Designing a minibinder against a DUF488 domain-containing protein

The starting design was a helical minibinder of 80 residues, modeled with its first and third helices against a DUF488 domain-containing protein from Ferrimicrobium sp.

Target sequence, possibly a single domain of the protein: MTESADELTIAANLSVQRVYAASSLRPGYRVLVDRLWPRGISKETSSWDCWEKELAPSTPLRRWYHHDPERFDTFREQYQRELLLPERQTALNDLAAHAGSQRALILLTATRDLARSAALVLAYTLAPLVSSEQDERG

Starting binder sequence: SDEETVRAMGMAHDDMMYDILDQPTLEAKLRGLTRVERRLKRMIRNSGGLSPSIVQLLRKALQSVQFHMGEVRKAMRAAQ

Structure prediction before any mutation:
């Protein structure tokens, strides 16, 4: 089990990583999940395979949260509710399909505190979908 | 400190960007992005006396705004 300020492992094939990390380059499908393009990274130097900006929290929710640790539990619940919308569910299922025994799904964010990030909440939402696809044999 | 100032300025800029990108039409998004681009360019031109880290933040923010302007323009062309 590996945990650092720049990476959190959620499952064997699912993790969250900061875009600015000098990362270990695990094999995987890398998805930027922030609404905003990270400052200081050009399109030519970006390391992600896809940008899923539509999965990010709504602006009112993000503004209300404003990275306040005391608000994280409520933020998580509200963001999980936003993810139940049909368009979001389609995108979540498409993302989960990239995770498998041979390839990890790696969510990328510019957020400094990964433990209280929208990307972490998104990863927890994806975890049952990734596990279900791996365990469907049976 | 400079690090704290840069962080606060970056957060304020991002808040404004979220509001702009939520505008209901591509035209409104582009108008807002254009206003921010002009402000950033002016701040960079008038940056004498600002620390290098603040100027670097302004330049990085401008790059991100211009990227978003390109994305909006591309979406506008696809909608025609």
């Amino acid at each position: 089990m590996t945990e650092s300020a720049d990476e959190l492992t959620i499952a064997a094939n699912l993790s969250v990583q900061r875009v600015y990390a000098a990362s270990s380059l695990r094999p995987g499908y890398r998805v930027l999940v922030d609404r905003l393009w990270p400052r200081g990274i050009s399109k030519e130097t970006s390391s992600w395979d896809c940008w899923e900006k539509e999965l990010a929290p709504s602006t009112p929710l993000r503004r209300w949260y404003h990275h306040d640790p005391e608000r994280f539990d409520t933020f998580r619940e509200q963001y999980q509710r936003e993810l139940l919308l049909p368009e979001r569910q389609t995108a979540l299922n498409d993302l989960a399909a990239h995770a498998g025994s041979q390839r990890a799904l790696i969510l990328l964010t510019a957020t400094r505190d990964l433990a209280r990030s929208a990307a972490l909440v998104l990863a927890y939402t994806l975890a049952p979908l990734v596990s279900s696809e791996q365990d469907e044999r049976g | 400190s400079d690090e704290e100032t840069v962080r606060a300025m970056g957060m304020a800029h991002d808040d404004m960007m979220y509001d702009i990108l939520d505008q209901p039409t591509l035209e409104a998004k582009l108008r807002g992005l254009t206003r921010v681009e002009r402000r950033l360019k002016r701040m960079i031109r008038n940056s004498g006396g600002l620390s290098p880290s603040i100027v670097q933040l302004l330049r990085k923010a401008l790059q991100s705004v211009q990227f978003h302007m390109g994305e909006v323009r591309k979406a506008m062309r696809a909608a025609q």

All structures and effects on binding here were computed, so they are presumably sensible estimates, but none was measured.

On binder helix 1, D14, D15, D19 and D22 formed salt bridges with target R39, R62, R63 and R35, respectively. Among these acids, M17 rested on target L36, and Y18 lay against target R35, L36, T59 and R62. On helix 3, S64 and H68 hydrogen-bonded to the backbone of target W37, while F67 and H68 pressed against target W37 and W51. This design was the first lead.

1. The first design carried H68R, which appeared in the model to impair binding severely. Binder H68 had combined a hydrogen bond to the target backbone with packing against target W37 and W51. With arginine, the binder could not be placed reliably, suggesting that a long, charged side chain was a poor substitute for the compact ring.

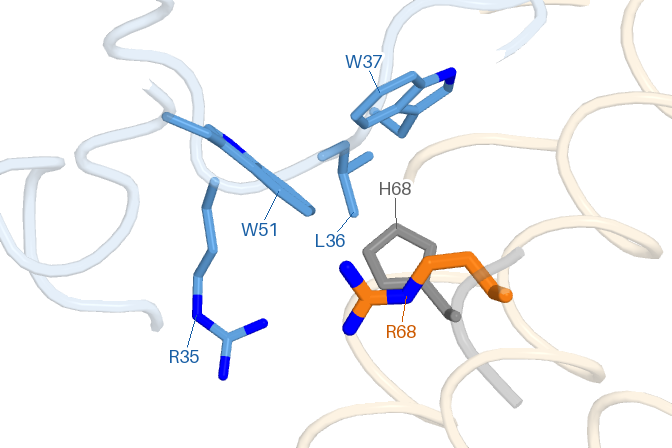
H68R beside target R35, L36, W37 and W51, with the old side chain in gray, the new one in orange and target residues in blue. Each close-up shows one of several predicted models, with close polar atoms joined by dashes; the text goes by what most predictions agree on, which may be fewer bonds.

2. The modeled complex suggested that H68F, compared with the current lead, greatly loosened binding. Again the binder's position was uncertain. Phenylalanine kept an aromatic ring but had no means of hydrogen-bonding to the backbone of target W37. Taken with the arginine result, this implied that the site favored histidine's particular combination of size and polarity.

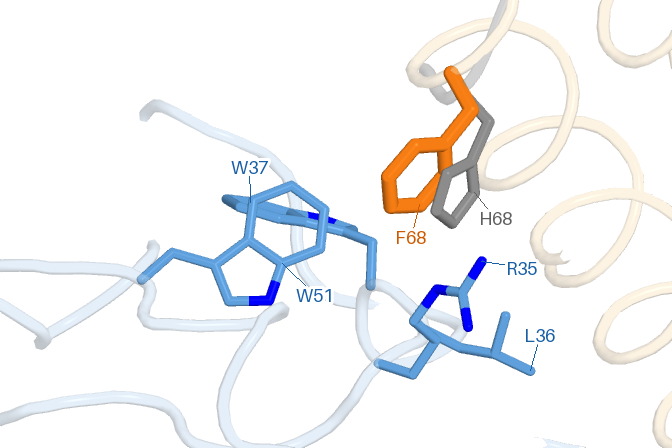
H68F, laid onto the earlier design's pose, near target R35, L36, W37 and W51.

3. With D14Q, the predicted affinity fell sharply. Binder D14 had touched target L36 and paired with target R39, and the variant gave no trustworthy arrangement to compare. Losing the negative charge beside an arginine was a likely cause, although glutamine's extra length may also have mattered.

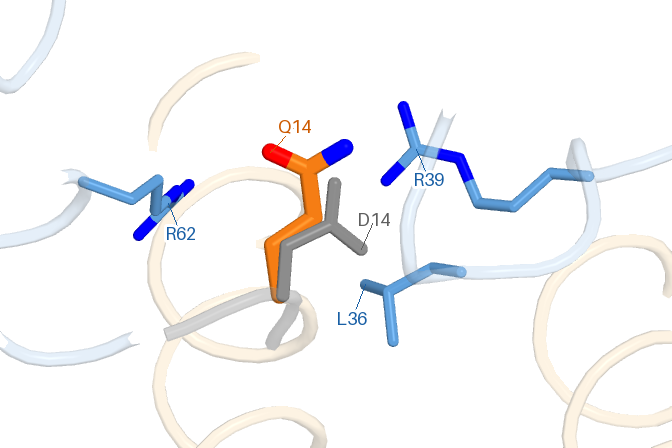
D14Q with target L36, R39 and R62.

4. The S64Y variant was predicted to bind far less tightly than the current lead. Binder S64 had sat against target R39, close enough to the loop to hydrogen-bond with the backbone of target W37. No dependable docking emerged with tyrosine, whose ring probably could not fit where the small serine had been.

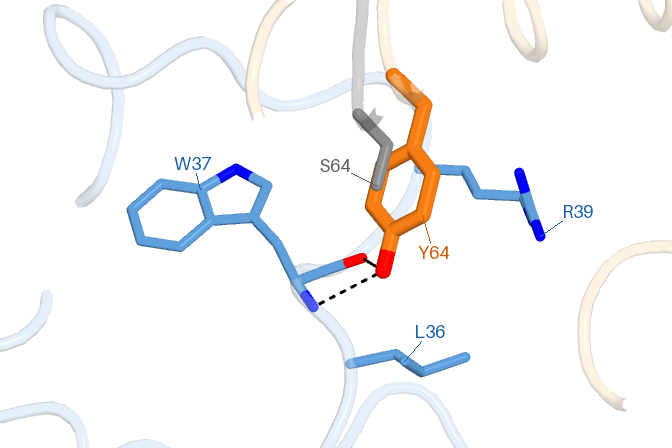
S64Y with target L36, W37 and R39.

5. The next swap was D19E, and predicted binding held about level. Glutamate made the same salt bridge to target R63 as aspartate, so this pairing seemed to tolerate a longer acid. With no clear gain, the starting design remained the current lead.

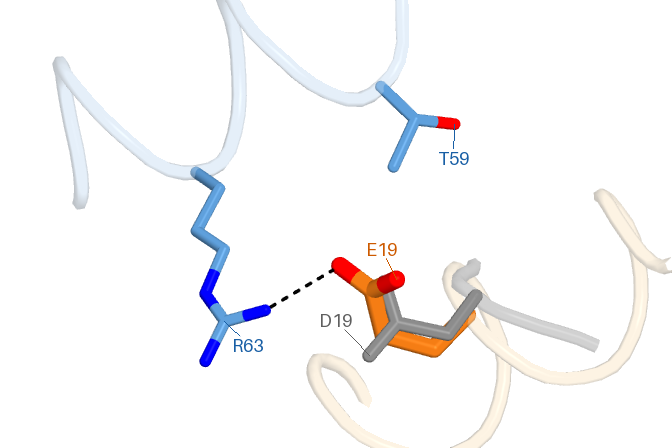
D19E with target T59 and R63.

6. The swap modeled here was Y18W, and it appeared to enhance binding. Tryptophan kept the tyrosine's contacts with target R35, L36, T59 and R62 and also reached target P57. Its broader ring system probably covered more of this patch, where proline, leucine and the stems of the arginines offered nonpolar surface. This design became the current lead.

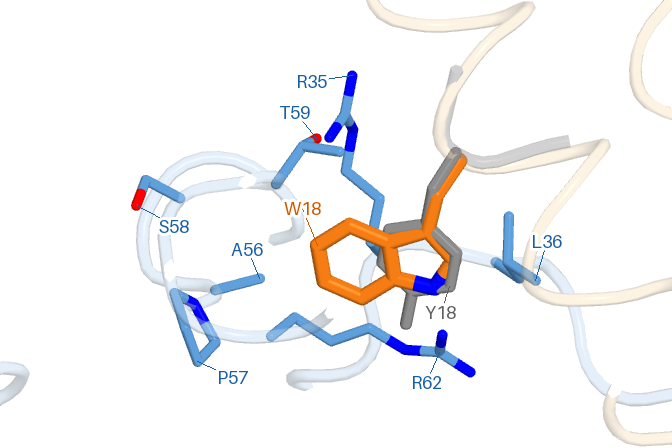
Y18W among target R35, L36, P57, T59, R62 and their neighbors.

7. The modeled complex suggested that A61S, added to the current lead, tightened binding. Alanine had only grazed target R39, whereas serine hydrogen-bonded to it. The backbone of binder G10 also gained a hydrogen bond to that arginine, while binder S64 ceased to lie against it. The small hydroxyl may have helped settle the arginine between the two helices. The current lead now carried Y18W and A61S.

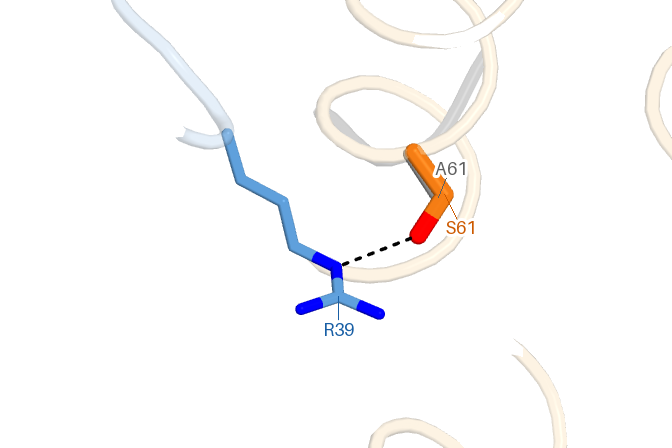
A61S with target R39.

8. With S61R, the computed affinity dropped steeply. The new arginine touched target R39, replacing a hydrogen bond with a close approach of positive charges. That target residue also lost its hydrogen bond to binder G10 and its salt bridge to binder D14. Repulsion and bulk could both have disturbed this network, and S61 was retained.

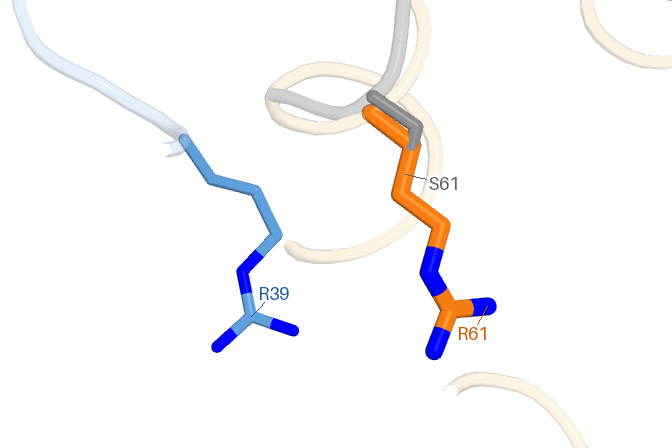
S61R with target R39.

9. The E71Q variant was expected to bind about as tightly as the current lead. Both side chains merely brushed target W51, so the charge at this peripheral position seemed to matter little. The swap was not carried forward.

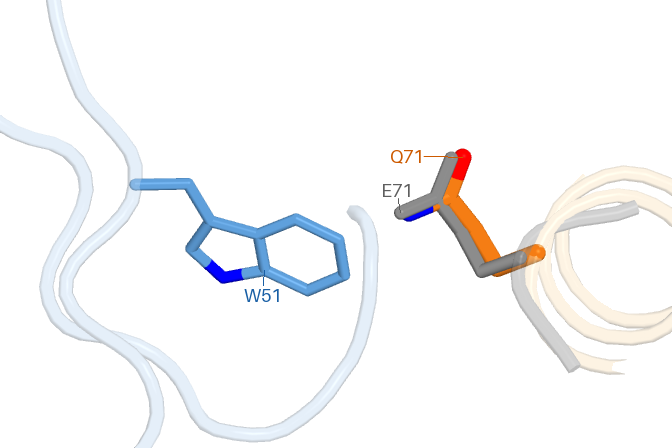
E71Q with target W51.

10. For K60R, the prediction was that binding held. Arginine lay along target R39 and G40 just as lysine had, suggesting that either long, basic side chain could supply the contact. The current lead kept K60.

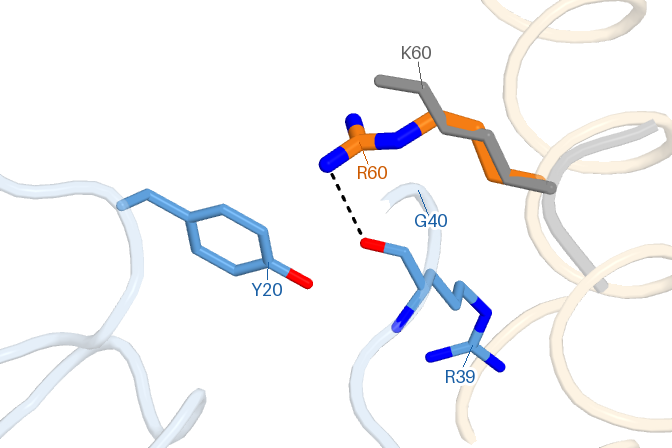
K60R with target Y20, R39 and G40.

11. This design introduced D15Y, which appeared in the model to weaken binding greatly. In the current lead, binder D15 formed a salt bridge with target R62 and a hydrogen bond with target H66, and it met target R63 through packing and a backbone hydrogen bond. Tyrosine leaned on target R63 and H66 but made none of the polar links. Aromatic contact apparently could not replace them.

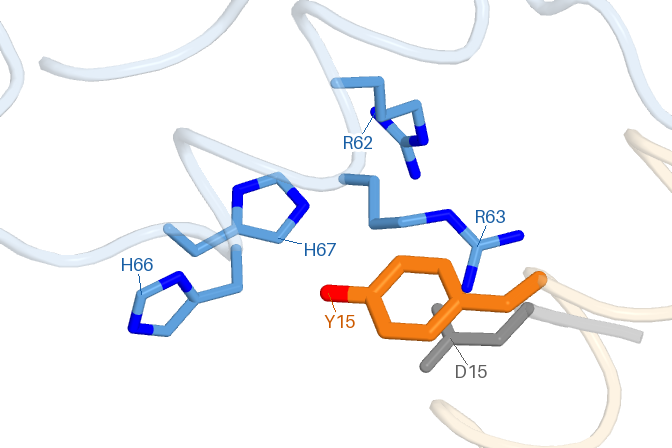
D15Y with target R62, R63, H66 and H67.

12. The modeled complex suggested that M17V loosened binding relative to the current lead. Both residues touched target L36, so the contacts did not explain the loss. Possibly the short, branched valine fitted less snugly or suited the helix less well.

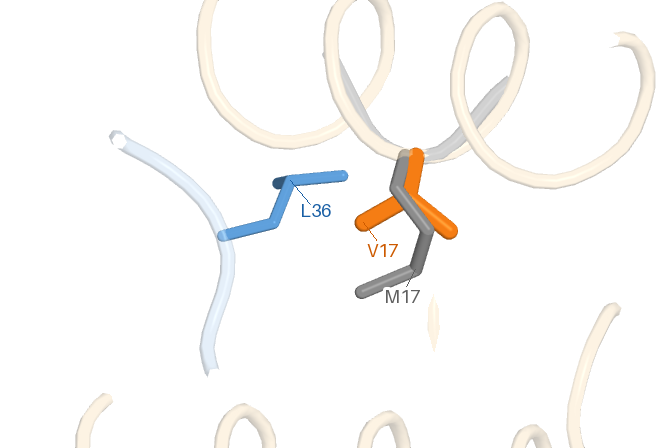
M17V with target L36.

13. With D19G, the predicted affinity fell. Glycine gave up the salt bridge to target R63 and scarcely reached that residue. Since glutamate had been tolerated here, the negative charge seemed useful, though glycine's tendency to destabilize helices may have contributed too.

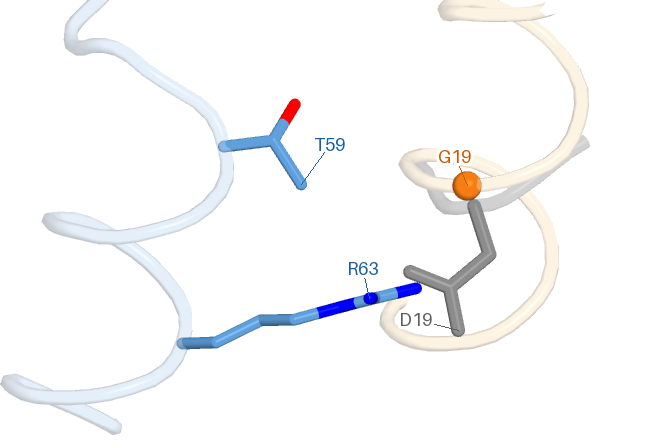
D19G with target T59 and R63.

14. The G10K variant was computed to bind about as tightly as the current lead. The backbone hydrogen bond from binder G10 to target R39 gave way to packing between the lysine and that arginine. Either the new contact compensated or the bond had contributed little. The swap was not kept.

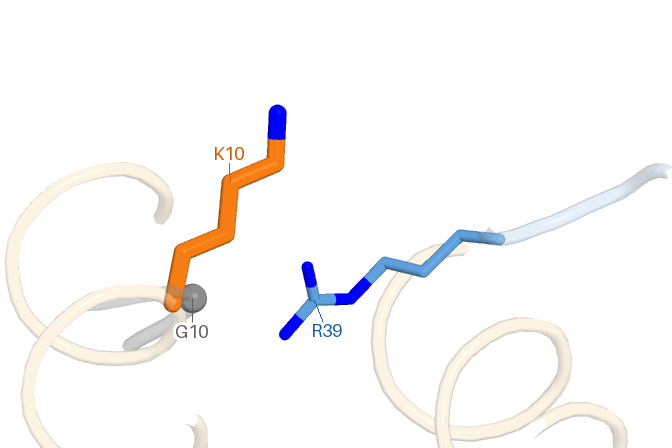
G10K with target R39.

15. In the case of S61W, predicted binding worsened greatly. Tryptophan rested against target R39 without serine's hydrogen bond, and the arginine also lost its bond to binder G10 and its contact with binder L57. Because a neutral large residue fared badly, as a charged one had, crowding was a plausible common cause.

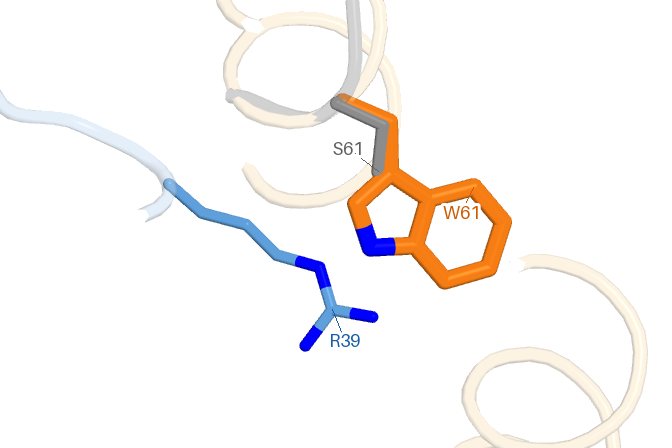
S61W with target R39.

16. The swap modeled in this design was D15E, and it appeared to impair binding severely. Despite keeping the charge, glutamate lost the salt bridge to target R62 and only skimmed target R63 and H66. Binder W18 also lost contact with target P57. Together with D15Y, this suggested that the site required an acid with aspartate's short reach, unlike binder position 19, where the same swap had made little difference.

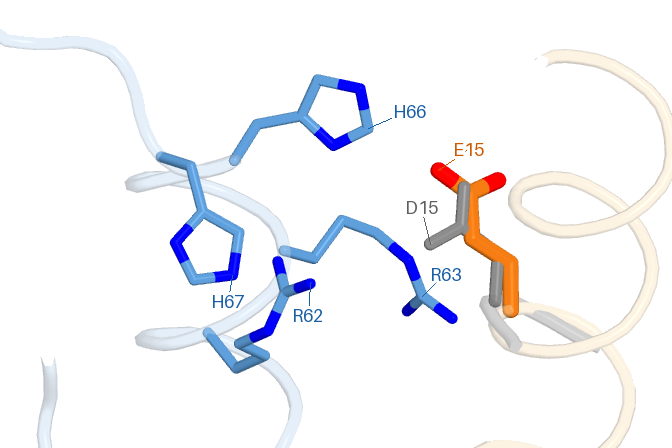
D15E with target R62, R63, H66 and H67.

The best design overall was design 7, which carried Y18W and A61S. Its interface was modeled with confidence, and it was predicted to bind far better than the starting design.

Final binder sequence: SDEETVRAMGMAHDDMMWDILDQPTLEAKLRGLTRVERRLKRMIRNSGGLSPSIVQLLRKSLQSVQFHMGEVRKAMRAAQ

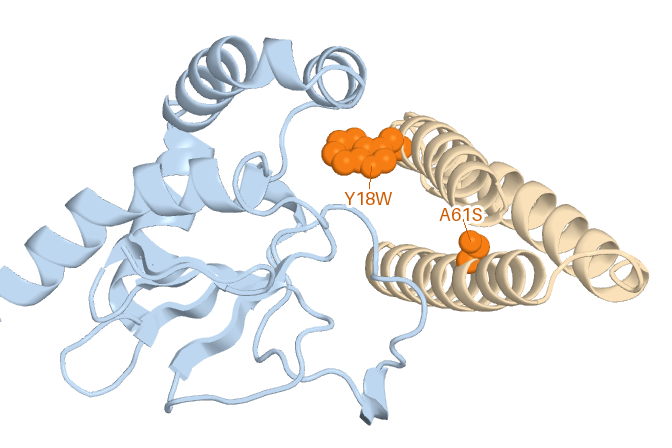
The whole final complex, with the target in pale blue, the binder in pale orange and the side chains changed by Y18W and A61S as orange spheres.

Against this target, the predictions favored a binder whose first helix met the target's arginines with acids. Aspartate was preferred at binder positions 14 and 15, while either acid served at 19. Binder D22 also formed a salt bridge but was never varied. Among the acids, tryptophan was favored over tyrosine at 18, where it extended to target P57, and methionine over valine at 17, beside target L36.

On the third helix, the predictions favored compact polar side chains facing the loop that bore target W37 and R39: serine at binder positions 61 and 64, and histidine at 68. Binder F67 supplied aromatic contact, though its importance went untested, and binder positions 10, 60 and 71 each tolerated the one alternative tried. The changes to avoid, by these predictions, were bulky residues at 61 or 64, replacement of the histidine at 68, removal of the acid at 14, 15 or 19, and even a one-carbon lengthening of the aspartate at 15.